Computed binding of nanobody variants to a PTS sugar transporter subunit IIA from Bacillaceae

Target, PTS sugar transporter subunit IIA: MMKRKKAQVCIHSPISGEIIPLDSVPDPVFSRKVFGEGLAIIPVNGDIYAPITGTVLQISEAKHSIAIMTEEGLEVLLQLGLETEELNGEGFHILVKPGEKIHARDHIGIFNLSILEERGKEIISVLVFPNLEDKDGEIMVKGFGEVRAGLEIASINYDNK
Starting nanobody, numbered sequentially along the chain: QVQLVESGGGLVQAGGSLRLSCAASGFTSDPYAMYWYRQAPGKEREWVAAIYVVLDVTRYADSVKGRFTISRDNAKNTVYLQMNSLKPEDTAVYYCNVRVLESRAGLQFYWGQGTQVTVSA

Predicted structure:
């Protein structure tokens, strides 16, 4: 009998705000799930918390995207706002660095919603799981609507490959 | 312009070995991960192996563990797949995939055009 390892992981909201389906995001790259399944958040403030326990893989030079990997190999991408790379890091303050181990609900940064709005940028942020399909995984959303950062908003079940 | 060029595919007898290479160029930011995928005739593309640059960690699909080794050249954006103890079931087109958080575009996935591996009985 082949031994299959199943894993379940809880996803915590990285940002206080409104959880909406990814297909409602006004960006076809995300709404058509080019980078995989996920959720979107309409933020009420700019404090950013780790959605999951893992290690930071990369932070974009413009400070608008963070990639994380869990110990079991699940990749997690958080993108702050849409088309925000043009800000060149203005309004973003990320408190973690590549290689750093972080725990779910740790405070990992801040982004300034007023600056994004002043520059005409969409503040909707996205949380996606780019290798979930490779793991035969699925996301189970607990509900849409208003949440505080750190609330469990979803769980992911997958093969641990 | 980003380019991924795979090489090293070919025909080999079962039990044999091949080494695939993927030369990556044109990046403005270093990739965080480099991958091999494969697609056999009539089947969906499947993940084979990954190497995570910052963590220096490798991961493998169960079907290839112990037989395949992913590695990279630290001085170049080149990733390798050493394939040993090849089986007819390993017959597929093998694709290189690179993931990067680019400073202007955010998350980007880049794919090579693939290299054929055929394992005969």

All structures and effects reported here were computed, by predicting each complex and scoring its interface, and none was measured.

1. The binder bearing L55T and R59Y, both in CDR2, was predicted to engage the target much less tightly than the starting design, which remained the incumbent. L55 had packed against the target's T55 and L57; threonine kept only T55. The side chain of R59 had hydrogen-bonded to the backbone of target residues E72 and K161. Tyrosine bonded to the backbone of E71 instead and touched M69, E72 and G73. Threonine's smaller, more polar side chain probably suited the greasy L57 less well, but the two substitutions were not separated.

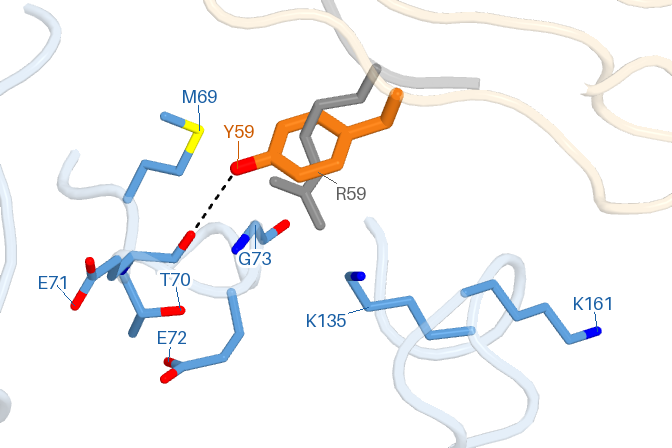
Close-up of R59Y with target residues M69, E71, E72, G73 and K161, among others; the old side chain is gray, the new one orange and the target blue. Dashes in these pictures mark polar contacts in a single prediction; only those that persist from model to model count as bonds in the text.

2. The computed grip of the R99V and R104Y variant, changed twice in CDR3, was looser than before, and the incumbent was kept. R99 had formed a salt bridge with the target's E75, while V99 made only slight contact with F35. R104 had packed against the target's E85, and Y104 merely grazed M69. The binder also adopted a different pose. Uncharged valine cannot pair with acidic E75, which probably contributed to the loss.

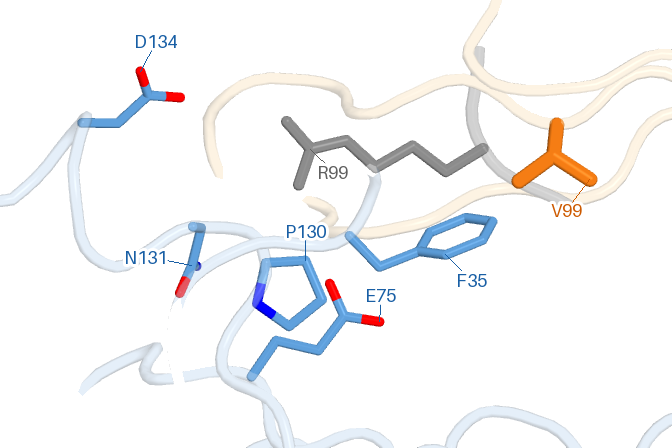
Close-up of R99V with target residues F35, E75, P130, N131 and D134.

3. With R99N and L101S adopted, again both in CDR3, the target was expected to be held far more weakly, so the incumbent stood. R99 had supplied the salt bridge to the target's E75. L101 had lain across target residues Q58, I59, S60, S65, I66, A67 and L77, with its backbone hydrogen-bonded to Q58. The prediction did not settle on a reliable pose for the variant, so its new contacts cannot be read. Asparagine, like valine at this position, lacks the positive charge that faced E75, a likely part of the cost.

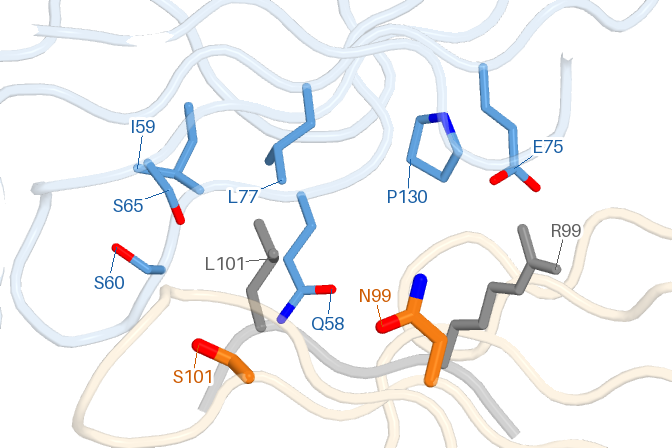
Close-up of L101S and R99N with target residues Q58, I59, S60, S65, E75, L77 and P130.

4. Binding after Y32H in CDR1 and L101T in CDR3 was predicted to be far worse than that of the incumbent, which was retained. Y32 had packed against the target's L57, Q58 and A67, next to the broad patch covered by L101. Here too the modelled pose was unreliable, and no replacement contacts can be assigned. Histidine lacks tyrosine's phenol group, which may have mattered, but the share owed to each substitution is unknown.

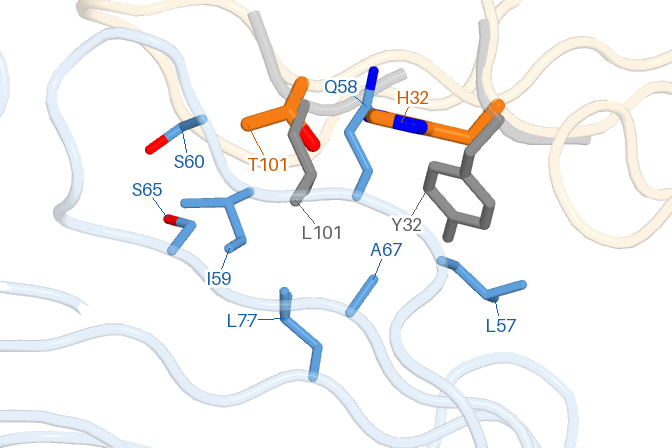
Close-up of L101T and Y32H, with the variant laid onto the earlier design's pose, and target residues L57, Q58, I59, S60, S65, A67 and L77.

5. After L101H and F109L, both in CDR3, the binder was predicted to bind about as before, and the incumbent was not replaced. H101 kept only S60 of the many target residues L101 had touched. L109 held on to the target's F35 but exchanged P130 for V34. The pose shifted: V54 gained Q58, L55 traded T55 for P98, Y32 lost L57, and the backbone hydrogen bond from D30 to Q58 disappeared, leaving D30 near like-charged E61. The contacts do not explain why so much rearrangement cost so little.

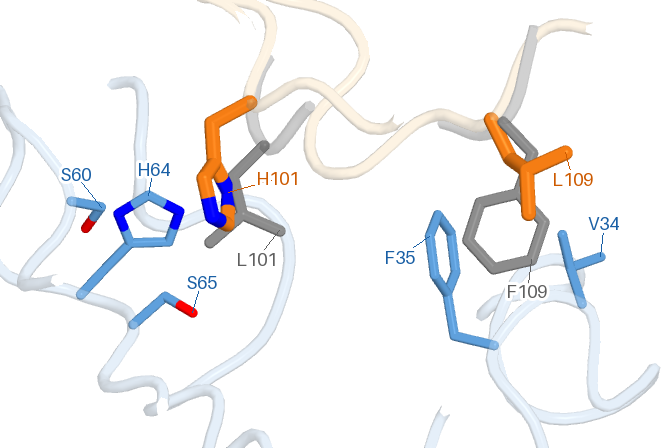
Close-up of L101H and F109L, with the old binder laid onto the new pose, and target residues V34, F35, S60, H64 and S65.

6. Binding of the target after V100T and E102K in CDR3 was predicted to improve, and this variant became the incumbent. Residue 100 was marginal in both designs, grazing the target's Q58 as valine and F35 as threonine. E102 had only skimmed S60 and H64, whereas K102 packed against E85, placing a positive charge beside an acidic residue. D30 now packed against E61 and its side chain hydrogen-bonded to that residue's backbone, while the backbone of P31 bonded to Q58. Against this, D30's backbone bond to Q58, L55's contact with T55 and the R99 salt bridge to E75 were lost, so the contacts only partly account for the gain.

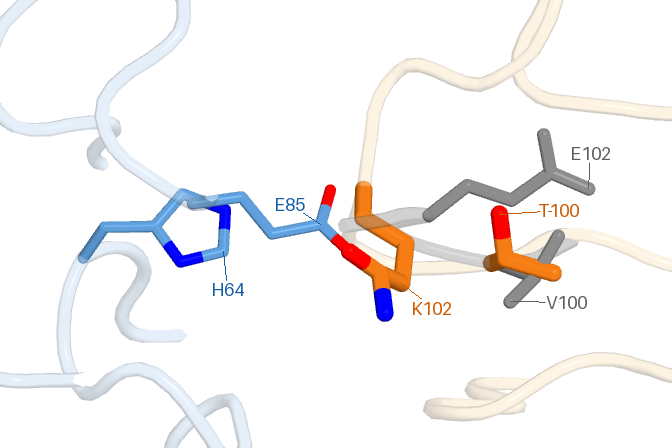
Close-up of E102K and V100T, with the old binder laid onto the new pose, and target residues H64 and E85.

7. The binder bearing V57T in CDR2 and R104N in CDR3 was predicted to engage the target more tightly than the incumbent, and it was carried forward. Neither site did much directly: V57 had grazed the target's M69 and T57 touched nothing steadily, while R104 had no steady contact and N104 only brushed E85. The pose shifted, however. D30 regained its backbone hydrogen bond to Q58, Y32 reached L77 and W47 packed against K161, while the bonds and packing that D30 and P31 had made in the previous incumbent were lost. The gain may reflect this resettling, since the new side chains themselves offer little explanation.

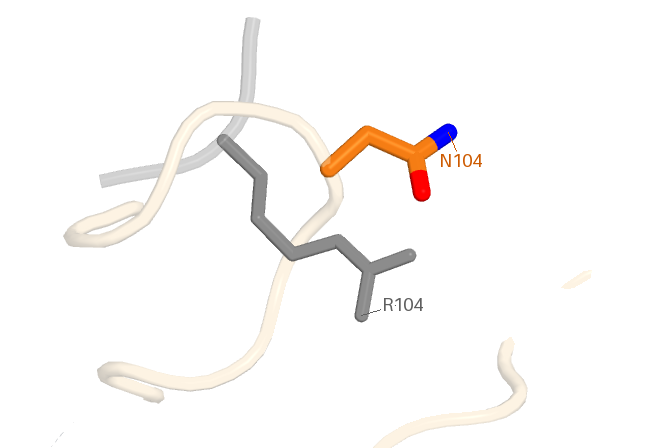
Close-up of R104N, with the old binder laid onto the new pose; no target residue is close enough to be drawn.

8. The computed grip of the K102D and F109I variant, altered twice in CDR3, was looser than before, and the incumbent was kept. K102 had packed against the target's Q58 and E61, but D102 just touched H64. F109 had covered F35, L77 and P130, and I109 retained only F35. Y32 also lost L77, although the side chain of R99 gained a hydrogen bond to the backbone of P130. Isoleucine's smaller, non-aromatic side chain may have covered this surface less fully.

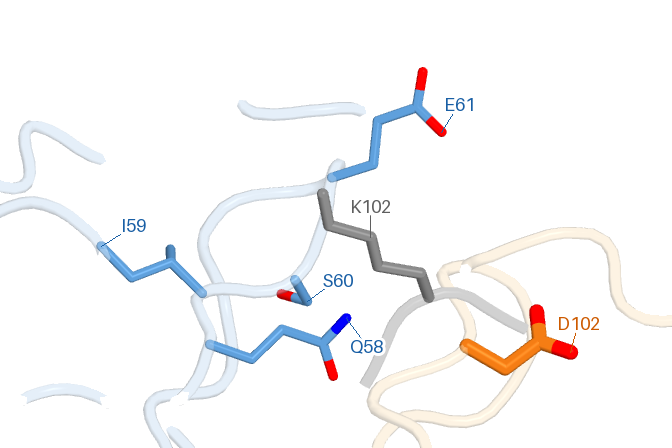
Close-up of K102D with target residues Q58, I59, S60 and E61.

9. With T100S and K102D adopted in CDR3, the target was expected to be held about equally tightly, and the incumbent stayed. S100 grazed the target's Q58 just as T100 had. D102 lay near like-charged E61, yet its side chain hydrogen-bonded to Q58 and to the backbone of E61, and it packed against S60 and E61. D30 lost its backbone bond to Q58. The new hydrogen bonds may have offset the unfavorable charge. As K102D cost little here, F109I becomes the likelier source of the loss in variant 8, though this is not proof.

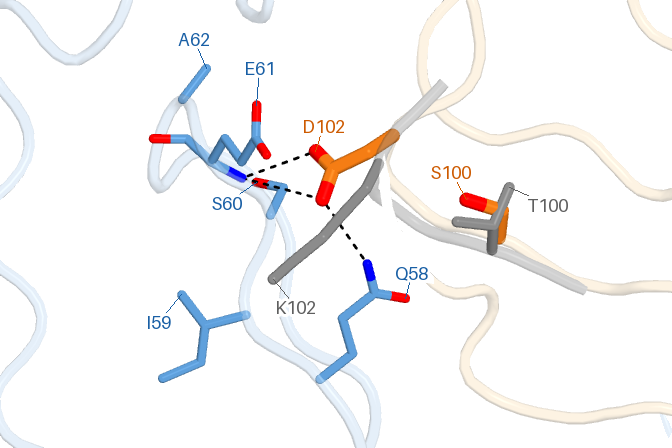
Close-up of K102D and T100S with target residues Q58, I59, S60, E61 and A62.

10. Binding after Y35K in CDR1 and V54I in CDR2 was predicted to be better than that of the incumbent, and the variant took its place. Y35 had packed against the target's E75 and hydrogen-bonded to it; K35 formed a salt bridge with it. V54 had touched P98, and I54 reached both P98 and L57. R99 also gained a side-chain hydrogen bond to the backbone of P130. Placing a positive charge opposite acidic E75 probably helped, though the two substitutions were not tested apart.

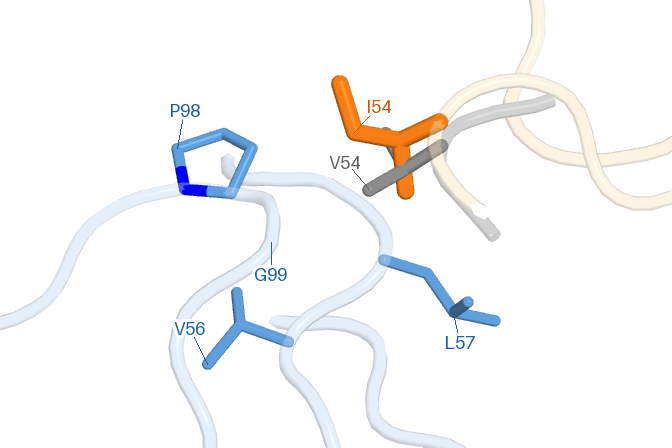
Close-up of V54I with target residues V56, L57, P98 and G99.

11. After Y52V in CDR2 and F109H in CDR3, the binder was predicted to bind much more loosely, and the incumbent was retained. Y52 had packed against the target's L57, M69 and E75 and hydrogen-bonded to E75, while F109 had covered F35, L77 and P130. No trustworthy pose emerged, so the new contacts are unknown. Valine has neither the aromatic ring nor the hydroxyl of tyrosine, a plausible part of the loss.

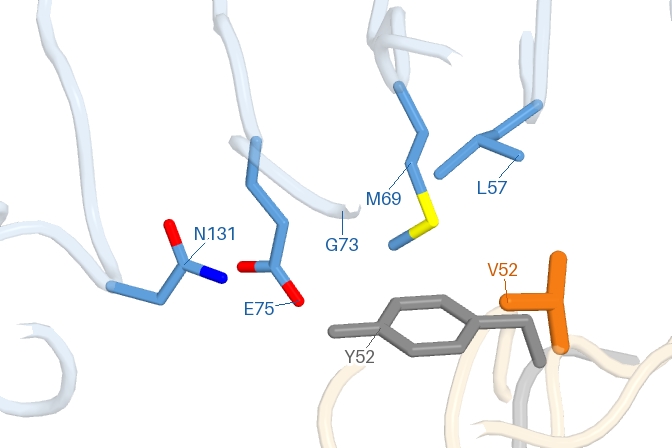
Close-up of Y52V with target residues L57, M69, G73, E75 and N131.

12. Binding of the target after R99E and F109Y in CDR3 was predicted to deteriorate sharply, leaving the incumbent in place. R99 had paired with the target's E75 and bonded to the backbone of P130; E99 instead set a like charge near E75. Y109 kept F35 but lost L77 and P130. The pose shifted, costing D30 its backbone bond to Q58, Y32 its contact with L77 and W47 its contact with K161, despite new packing by Y32, I54 and L55. Repulsion between E99 and E75 is a likely contributor.

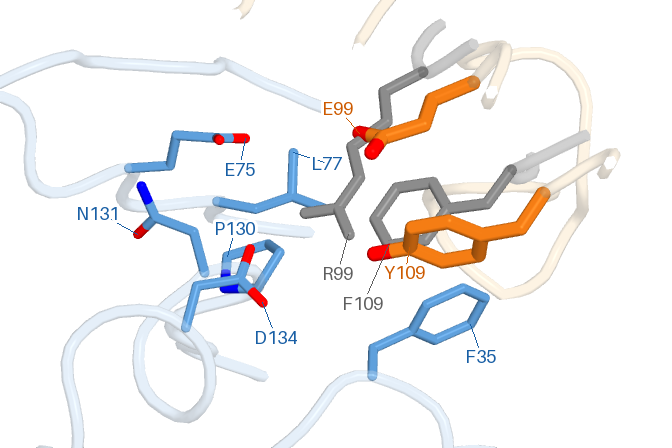
Close-up of F109Y and R99E with target residues F35, E75, L77, P130, N131 and D134.

13. The binder bearing T100V and A105I in CDR3 was predicted to engage the target much less tightly than the incumbent, which was kept. T100 had barely met the target's Q58, and V100 had no steady contact. A105 had grazed E85, whereas I105 packed against V29 and F35. Elsewhere, I54 gained Q58 and L55 gained P98 and G99, but D30 lost its backbone bond to Q58, Y32 lost L77 and W47 lost K161. The much bulkier isoleucine may have won its new contacts at the expense of these others.

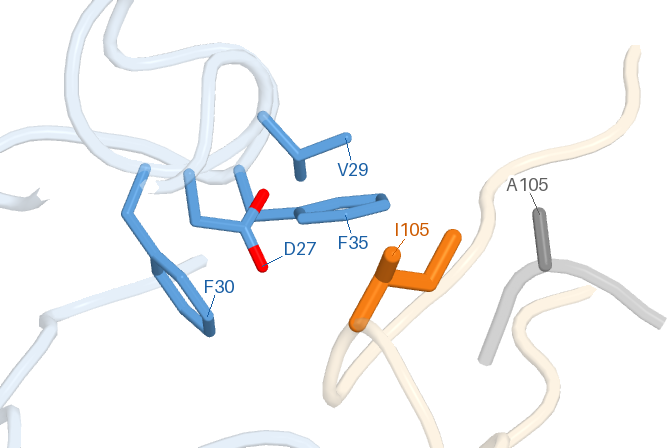
Close-up of A105I, with the old binder laid onto the new pose, and target residues D27, V29, F30 and F35.

14. The computed grip of the Y52Q and L101F variant, changed in CDR2 and CDR3, was far looser than before, and the incumbent stood. Y52 had packed against the target's L57, M69 and E75 and bonded to E75; L101 had covered the patch from Q58 to A67. The predicted pose was again unreliable. Glutamine is polar but, like valine at position 52, has no aromatic ring, which may explain part of the loss. The effect of the larger phenylalanine at 101 cannot be separated from it.

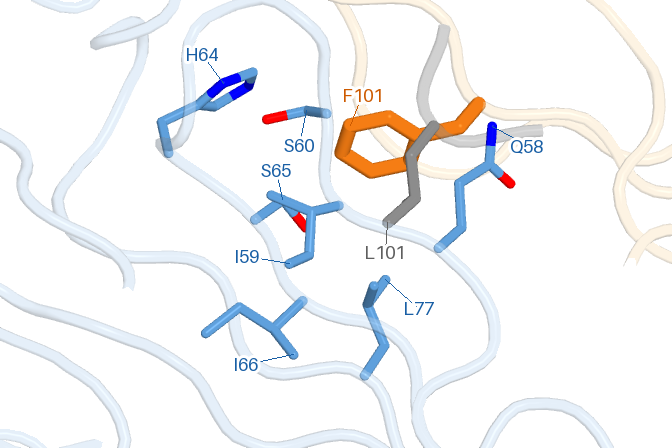
Close-up of L101F with target residues Q58, I59, S60, H64, S65, I66 and L77.

15. With Y32F in CDR1 and L107P in CDR3 adopted, the target was expected to be held more weakly, and the incumbent remained. Y32 had packed against the target's L57, Q58, A67 and L77 and hydrogen-bonded to E75; F32 lost both L77 and the bond. P107 kept F35 and L77 but gave up F30. L101 gained L77, while W47 lost K161 and I54 lost L57. Phenylalanine has no hydroxyl with which to bond to E75, a probable part of the cost.

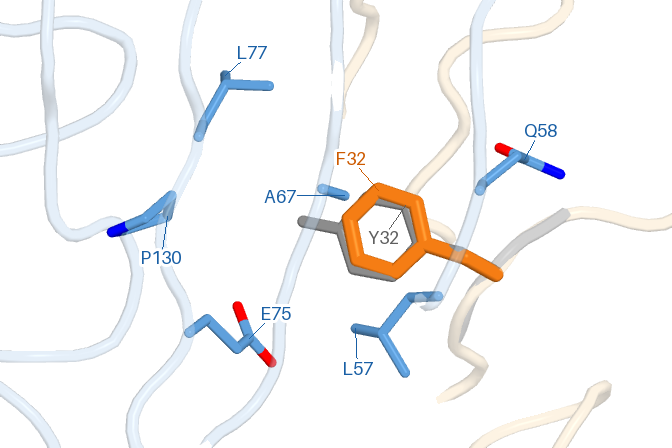
Close-up of Y32F with target residues L57, Q58, A67, E75, L77 and P130.

16. Binding after M34I in CDR1 and I54V in CDR2 was predicted to be roughly on par with that of the incumbent, which was not replaced. Residue 34 had no steady contact with the target in either form. V54 kept P98 but lost L57. Valine is only slightly smaller than isoleucine and equally nonpolar, which may be why the change mattered little.

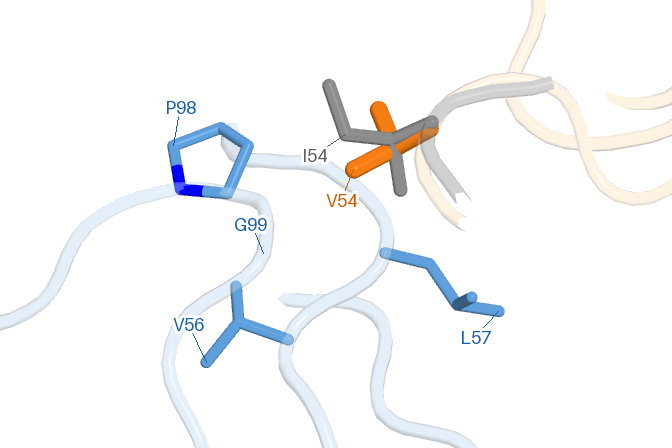
Close-up of I54V with target residues V56, L57, P98 and G99.

17. After Y32L in CDR1 and L55H in CDR2, the binder was predicted to bind far more loosely, and the incumbent was kept. Y32 had supplied packing and a hydrogen bond to the target's E75, and L55 had packed against T55 and L57. The variant's pose could not be predicted reliably. Leucine lacks tyrosine's ring and hydroxyl, and histidine is more polar than leucine, so either substitution could have contributed.

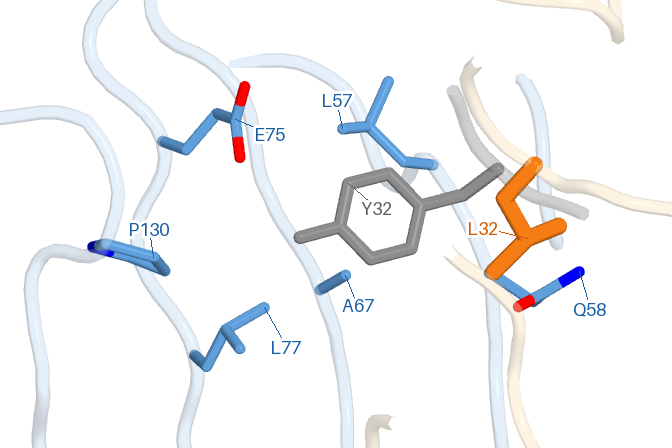
Close-up of Y32L, with the variant laid onto the earlier design's pose, and target residues L57, Q58, A67, E75, L77 and P130.

18. Binding of the target after T100K and K102L in CDR3 was predicted to deteriorate sharply, and the incumbent was retained. K102 had packed against the target's Q58 and E61 and formed a salt bridge with E61; L102 only skimmed H64 and Q79. K100 found no steady contact. The pose shifted, and D30's backbone bond to Q58 and W47's contact with K161 were lost. Leucine can neither pair with E61 nor form side-chain hydrogen bonds, a likely part of the loss.

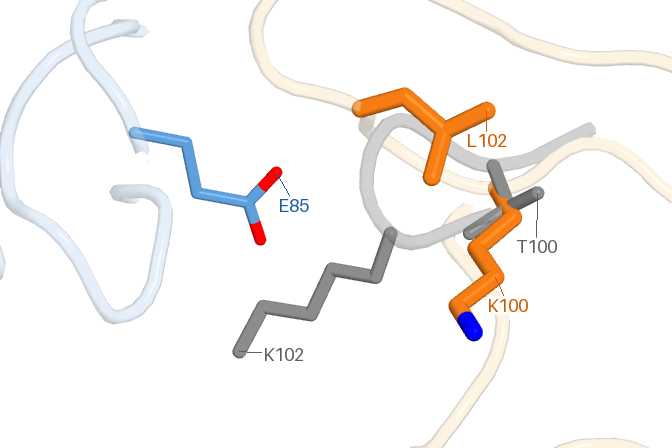
Close-up of K102L and T100K, with the old binder laid onto the new pose, and target residue E85.

The best design overall was therefore variant 10, which carried V100T, E102K, V57T, R104N, Y35K and V54I. It was predicted to bind far better than the starting nanobody, with a confidently modelled interface.

Final nanobody: QVQLVESGGGLVQAGGSLRLSCAASGFTSDPYAMKWYRQAPGKEREWVAAIYVILDTTRYADSVKGRFTISRDNAKNTVYLQMNSLKPEDTAVYYCNVRTLKSNAGLQFYWGQGTQVTVSA

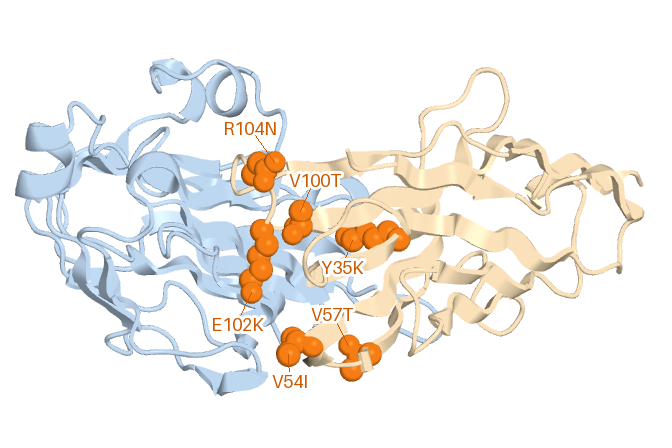
The whole final complex, with the target pale blue, the binder pale orange and the side chains that differ from the start shown as orange spheres.

The predictions favor a binder that surrounds the target's acidic E75 with complementary groups: positive charge at 99 and 35, and tyrosine at 32 and 52. Every replacement of R99, Y32 or Y52 was predicted to weaken binding, although each was tested alongside another substitution. A negative charge at 99 looks especially unsuitable.

Around this center, the target offers a largely nonpolar surface. Leucine is favored at 55, where threonine and histidine both accompanied large losses, and either valine or isoleucine appears to serve at 54. Leucine is also the best-supported choice at 101, where serine, threonine and phenylalanine all fared badly in combination; histidine was tolerated once, in a shifted pose, so the rule is not absolute. Phenylalanine at 109 suits F35, L77 and P130. Leucine there was tolerated in that same shifted variant, while isoleucine, histidine and tyrosine accompanied losses. L107 is best kept over proline, and R59 over tyrosine, with the same caution about paired changes.

At 102, near Q58 and E61, lysine is favored; aspartate gave mixed results, and leucine did poorly. Positions 57 and 104 accepted small polar residues while making little contact themselves. Bulk at 105, and valine or lysine at 100 in the later designs, are better avoided, though none of these was tested alone.